The target was a transcriptional regulator from Brevibacterium sediminis.

Target sequence: MIHSSIRLQVRAVLVASASPVRFSKVQTALGITDSHLSKNVGVLLDAGYADQSKHSAQEGARSHSVTMLALTSEGRTAYRGHAAWLEHLTRARAQS

Starting nanobody, numbered sequentially along its chain: EVQLVESGGGLVQAGGSLRLSCVASGISSSIFLMAWYRQPPGNERDWVATIVGDRTNYADSVKGRFTVSRDNAKNTLYLQMNSLEPEDTATYYCWDFFSDIWGQGTLVTVSS

The two are predicted to dock like this:
């Protein structure tokens, strides 16, 4: 039960973004551990609902790998009951 | 540039209530995806609650006692804290998803 609720929350955050989101930013948005998010993302990846990719990122003088997450078309279609707040997010960003 | 300013912290007796405010400036007219965190003295920053559109989610330790709300006309996020316990003592921070900016925090002290 708690795992399915977290996967719904992960989808909500990813649906809210027009572009891929850093793994760590999804963690901050949901307040969950690395391993907890990784398990739930794995389920979404296996189902074909999400994609991940690794990118190099520079932080000061350091370079390190950053995991980016996004929903697939199938993942967005499977996400039900959240159309209203997605429209709200779209209006909020357009009003900036 | 986005700036977040928390206020409303203070000293309160156990069982009491406080309402924290986080005023956002430099954003558009809407608060959409924001979170509250807290840092107890000498400890790591812990997640408290997140608002995403009309949905709210809470840490188990605060569920049923804390409520997040927003007033988009004032660009203000609220955290209503009821039935406060000494373990709720912390500096409370707000965070904005889109800007990835943190506020400077407001101290809450709950005495027994």
């Amino acid at each position: 039960m708690i795992h399915s609720s977290i996967r719904l929350q992960v989808r909500a955050v990813l649906v809210a973004s027009a572009s891929p989101v850093r793994f760590s930013k999804v963690q901050t948005a949901l307040g969950i551990t690395d391993s907890h998010l990784s398990k739930n993302v794995g389920v979404l990846l296996d189902a074909g609902y999400a994609d991940q990719s690794k990118h190099s990122a520079q932080e000061g003088a350091r370079s390190h790998s950053v995991t980016m997450l996004a929903l697939t078309s199938e993942g967005r279609t499977a996400y039900r009951g959240h159309a209203a707040w997605l429209e709200h997010l779209t209006r909020a960003r357009a009003q900036s | 540039e986005v700036q977040l300013v928390e206020s409303g912290g203070g000293l309160v007796q156990a069982g009491g209530s406080l309402r924290l405010s986080c005023v956002a400036s430099g954003i558009s007219s809407s608060i959409f995806l924001m979170a509250w965190y807290r840092q107890p003295p000498g400890n790591e920053r812990d997640w408290v609650a997140t608002i995403v559109g009309d949905r709210t989610n809470y840490a188990d330790s605060v569920k049923g006692r804390f409520t997040v709300s927003r007033d988009n006309a004032k660009n203000t996020l609220y955290l209503q804290m009821n039935s406060l316990e000494p373990e709720d003592t912390a500096t409370y921070y707000c965070w904005d998803f889109f800007s990835d900016i943190w506020g400077q925090g407001t101290l809450v002290t709950v005495s027994s």

All structures and binding effects described here were computed, and none was measured experimentally.

## Variant 1: D54→E

D54→E, compared with the starting nanobody, was predicted to leave affinity about the same. In the binder's CDR2 loop, D54 had only grazed target W85, and glutamate found no lasting partner, although the pose shifted. The starting design remained the parent sequence.

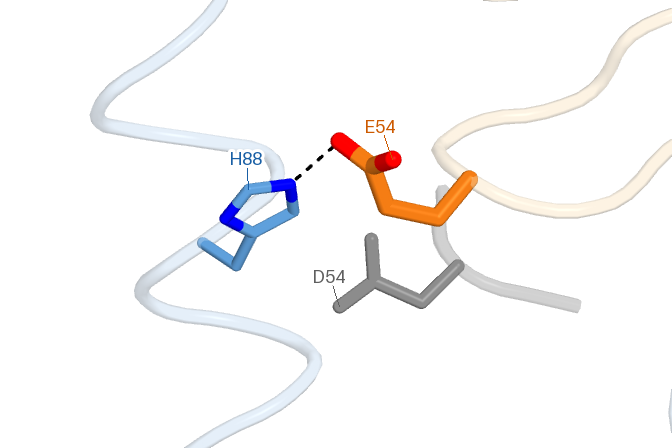
D54→E is shown with the old side chain gray, the new one orange and target H88 blue. Here and below, any dashes link polar atoms that lie close in one sampled model; the text counts only contacts that most of the models share.

## Variant 2: W95→D

The W95→D variant was expected to be far less able to bind. In CDR3, the tryptophan had rested against target K25, T28 and A29; with aspartate, the binder could not be placed reliably. A small acid apparently could not replace that broad ring, even near a lysine. The edit was dropped.

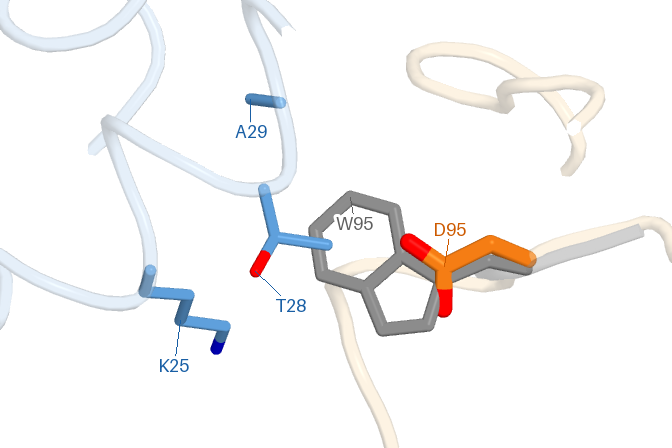
W95→D is overlaid on the parent's pose beside target K25, T28 and A29.

## Variant 3: F32→Y

With F32→Y installed, the nanobody was modelled as a better binder. This CDR1 ring kept its contacts with target W85 and L89, left H88, and reached A16 and L86. Tyrosine adds a hydroxyl while retaining an aromatic face, which seemed to suit this largely nonpolar helical surface. The variant became the parent sequence.

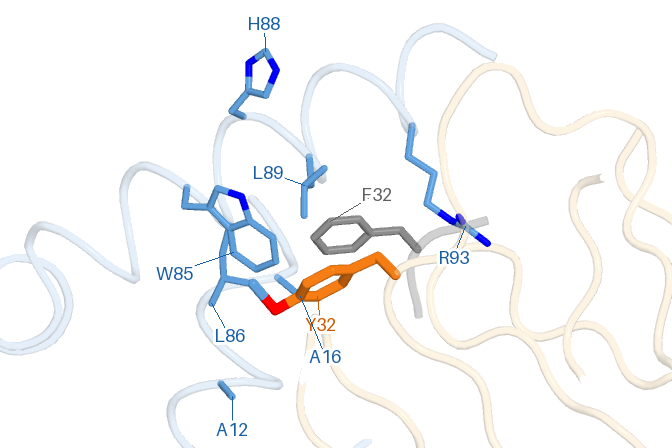
F32→Y is shown among target residues including A16, W85, L86, H88 and L89.

## Variant 4: I31→L and N57→G

I31→L with N57→G greatly impaired predicted binding. I31 in CDR1 had merely brushed target R93, whereas N57 in CDR2 had lain against target Q9 and hydrogen-bonded to it. No dependable complex emerged. Glycine removes that side chain and loosens the backbone, a plausible cause, though neither edit was tested alone. Both were discarded.

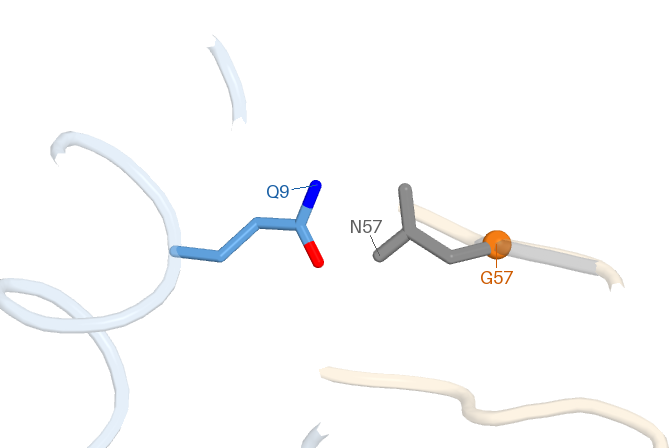
N57→G is overlaid on the parent's pose beside target Q9.

## Variant 5: R55→E and N57→L

R55→E and N57→L, compared with the parent sequence, were predicted to enhance affinity. In CDR2, position 55 traded faint contacts with target L8 and H82 for one with Q9. Leucine at 57 still leaned on target Q9, without asparagine's hydrogen bond, and binder Y32 gained a hydrogen bond to target H82. Covering Q9 may therefore have mattered more than bonding to it. The edits shared the credit, and both were carried forward.

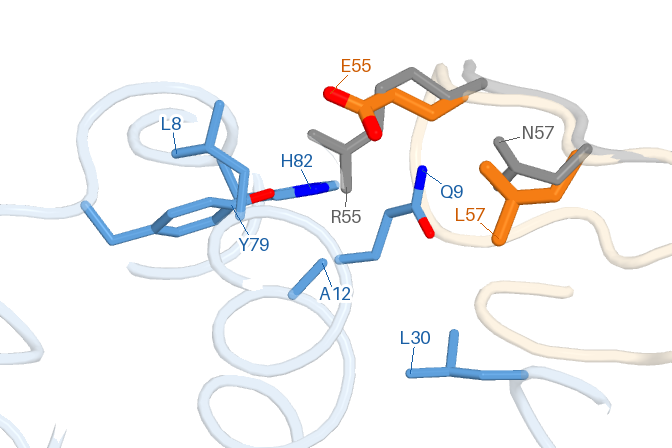
R55→E and N57→L are shown with target residues including L8, Q9 and H82.

## Variant 6: S30→M and Y32→R

The variant with S30→M and Y32→R was expected to be less able to bind. In CDR1, S30 had skimmed target W85, while Y32 had nestled against target A16, H82 and W85, hydrogen-bonding to H82 and the A12 backbone. Neither replacement held a stable contact. Exchanging the ring for a flexible, charged chain was the likelier cause, and the parent sequence stood.

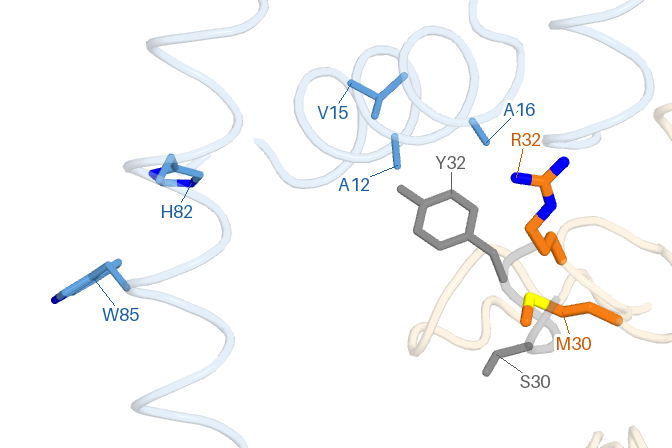
Y32→R and S30→M are shown with target A12, V15, A16, H82 and W85.

## Variant 7: Y32→R and D100→N

With Y32→R and D100→N installed, the nanobody was modelled as a far poorer binder, with no trustworthy pose. Besides losing the tyrosine, it lost the negative charge of CDR3 residue D100, which had lain against target K25. The steeper fall than in the previous variant hinted that this charge mattered, although position 30 also differed. Neither edit was kept.

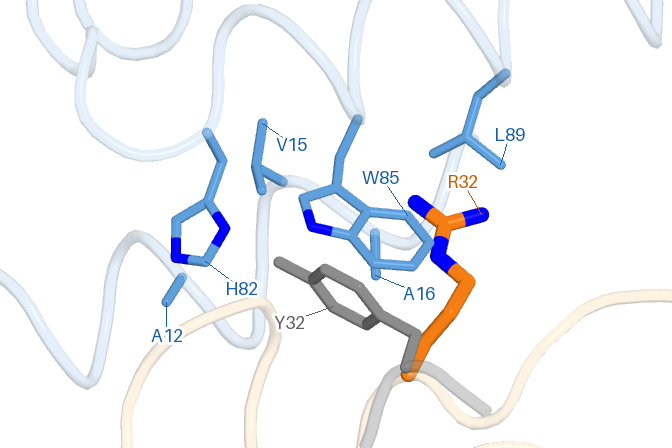
Y32→R is overlaid on the parent's pose near target A12, A16, H82 and W85.

## Variant 8: T50→V and L57→Q

T50→V with L57→Q severely impaired computed binding. In CDR2, valine lacked the hydroxyl with which T50 had bonded to the target's A29 backbone, and glutamine only grazed target Q9. The pose shifted: binder W47 picked up a hydrogen bond to the A29 backbone, and binder Y32 lost its bond to target H82. Either loosened contact could have contributed, and both edits were dropped.

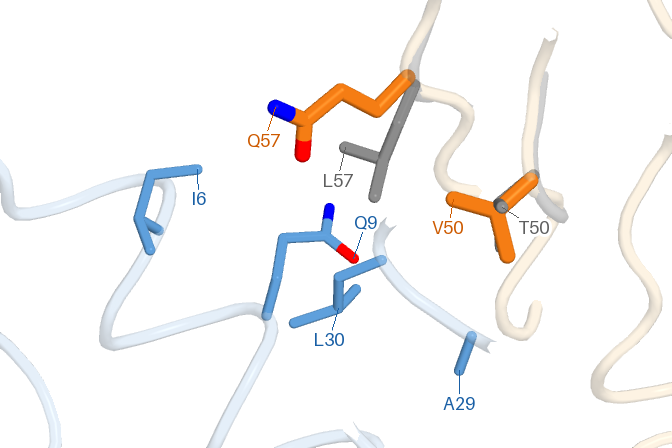
L57→Q and T50→V are shown with target I6, Q9, A29 and L30.

## Variant 9: V52→S and F97→H

V52→S and F97→H were predicted to reduce affinity sharply relative to the parent sequence. V52 in CDR2 had touched target A12, while F97 in CDR3 had sat against target V13, V21 and K25, its backbone hydrogen-bonding to K25. The variant found no convincing placement. Both replacements were more polar, probably a poor match for these greasy surfaces, and neither was retained.

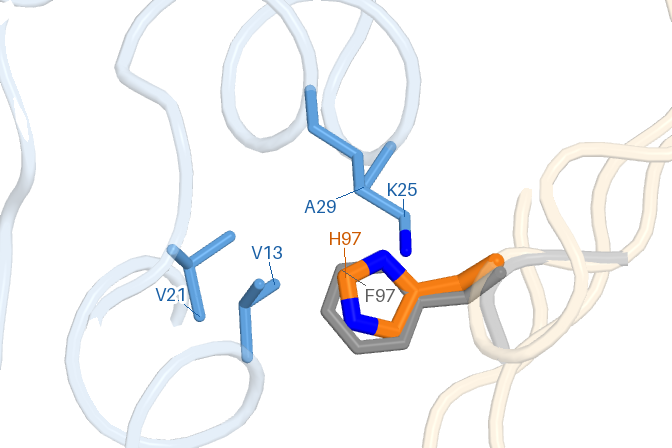
F97→H is overlaid on the parent's pose beside target V13, V21, K25 and A29.

## Variant 10: T50→L

The T50→L variant was expected to bind less well. Leucine pressed against target A29 but gave up threonine's hydrogen bond to its backbone. Binder W47 again bonded there instead, while binder Y32 lost its bond to target H82 and its contact with W85. This single edit suggested that position 50 favored a small hydroxyl-bearing side chain, and threonine stayed.

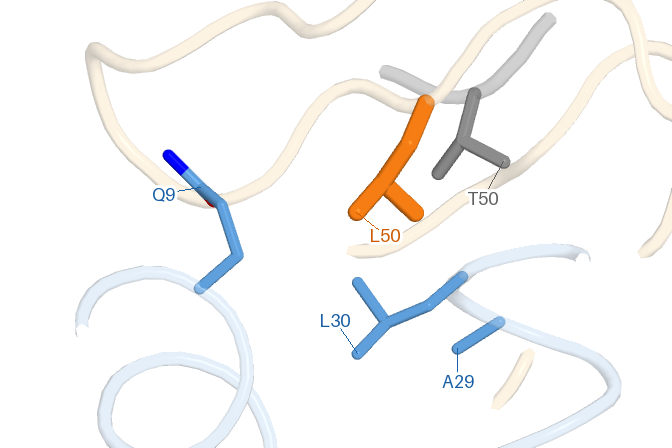
T50→L is shown with target Q9, A29 and L30.

## Variant 11: S30→T

With S30→T installed, the nanobody was modelled as a roughly equivalent binder. The residue's glancing contact moved from target W85 to L89 and R93, as might suit a tolerant edge position. Binder Y32 lost its hydrogen bond to target H82, suggesting that this bond was not essential. The parent sequence was unchanged.

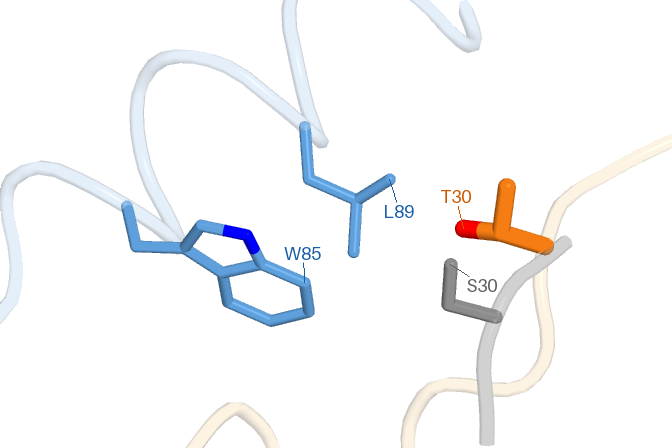
S30→T is shown with target W85 and L89.

## Variant 12: Y32→K and D100→W

Y32→K with D100→W strongly impaired predicted binding and left the pose uncertain. Lysine removed the ring that had met target A16, H82 and W85, while tryptophan put neutral bulk in place of the acid beside target K25. Either mismatch might have been enough, and both edits were discarded.

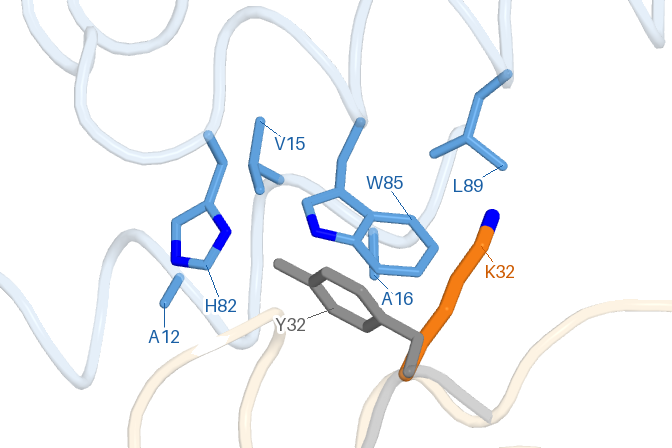
Y32→K is overlaid on the parent's pose near target A12, A16, H82 and W85.

## Variant 13: S30→Y and F97→L

S30→Y and F97→L, compared with the parent sequence, were predicted to lower affinity greatly. No reliable complex formed. Leucine, though hydrophobic, may have been too small to replace the ring against target V13, V21 and K25. Alternatively, tyrosine may have crowded the edge where serine had brushed target W85. Neither edit was kept.

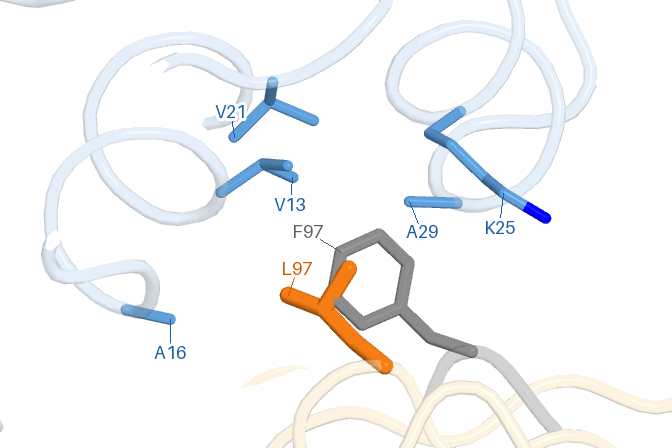
F97→L is shown with target V13, A16, V21, K25 and A29.

## Variant 14: T50→Q and D100→T

The variant with T50→Q and D100→T was expected to be much less able to bind, and its placement was unresolved. Glutamine can hydrogen-bond but was perhaps too long to reproduce threonine's link to the target's A29 backbone. Position 100 again lost its charge beside target K25. The parent sequence stood.

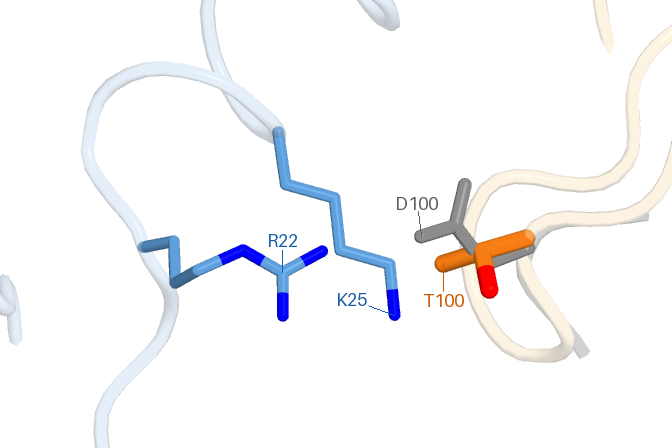
D100→T is overlaid on the parent's pose beside target R22 and K25.

## Variant 15: M34→R and V52→L

With M34→R and V52→L installed, the nanobody was modelled as a superior binder. Position 34 in CDR1 had no persistent target contact before or after. At 52, valine had reached only target A12, whereas the longer leucine spanned Q9, A12 and V13. Fuller coverage of that helix offered a plausible explanation, although an indirect effect of arginine could not be excluded. Both edits entered the parent sequence.

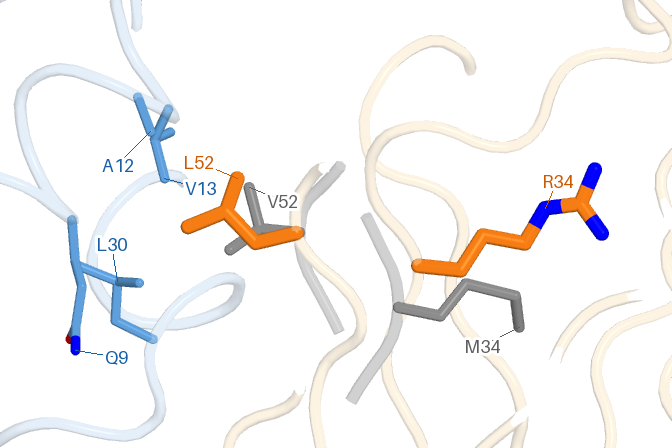
V52→L and M34→R are shown with target Q9, A12, V13 and L30.

## Variant 16: L33→F and D54→K

L33→F with D54→K greatly weakened computed binding. In CDR1, phenylalanine kept leucine's contacts with target V13 and A29 and added A16, while position 54 lost its light touch on target W85. Binder Y32 lost its hold on target A16 and the A12 backbone, and binder L52 left target Q9. The larger ring may have displaced its neighbor, though the charge reversal could also have mattered. Both edits were dropped.

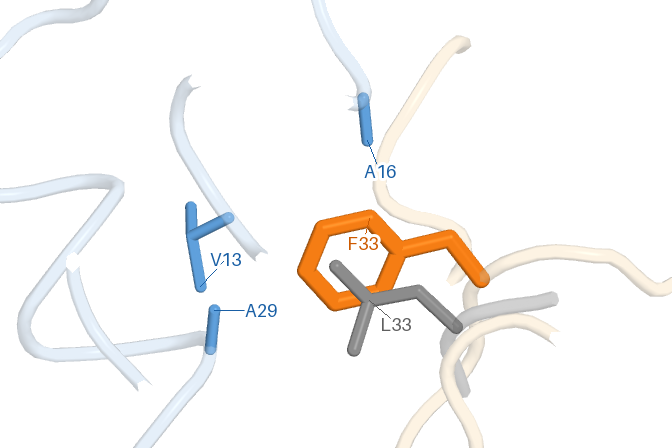
L33→F is shown with target V13, A16 and A29.

## The resulting design

The best design carried F32→Y, M34→R, V52→L, R55→E and N57→L, and was predicted to bind far better than the start, with a confidently modelled interface.

Final sequence: EVQLVESGGGLVQAGGSLRLSCVASGISSSIYLRAWYRQPPGNERDWVATILGDETLYADSVKGRFTVSRDNAKNTLYLQMNSLEPEDTATYYCWDFFSDIWGQGTLVTVSS

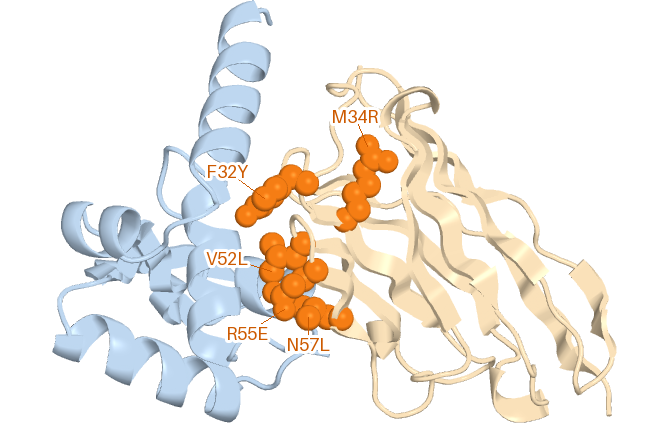
The final complex is shown with the target pale blue, the binder pale orange and the changed side chains as orange spheres.

## What the target wanted

The predictions favored aromatic side chains at three binder positions: W95 against target K25, T28 and A29; F97 against V13, S17, V21 and K25; and Y32 against A16 and W85, with hydrogen bonds to H82 and the A12 backbone. Single edits supported W95 and Y32, whereas F97 was changed only in pairs.

In CDR2, they favored threonine at 50 for bonding to the target's A29 backbone. Paired edits pointed to leucines at 52 and 57 over the helix bearing target Q9, and to glutamate at 55, which ultimately hydrogen-bonded to target S4. An acid also seemed preferred at binder position 100, which formed a salt bridge with target R22 in the final model. Other contacts went untested, including framework Y37 and W102 on target T28, framework W47 on target L30 and G31, and CDR3 F98 on target A16 and L89.

The predictions disfavored designs that traded the binder's central rings for charged or smaller side chains, replaced T50, neutralized D100, put glycine or glutamine at 57, or enlarged L33, although most of that evidence came from paired edits. Conservative edits at the binder's peripheral positions 30 and 54 made little predicted difference.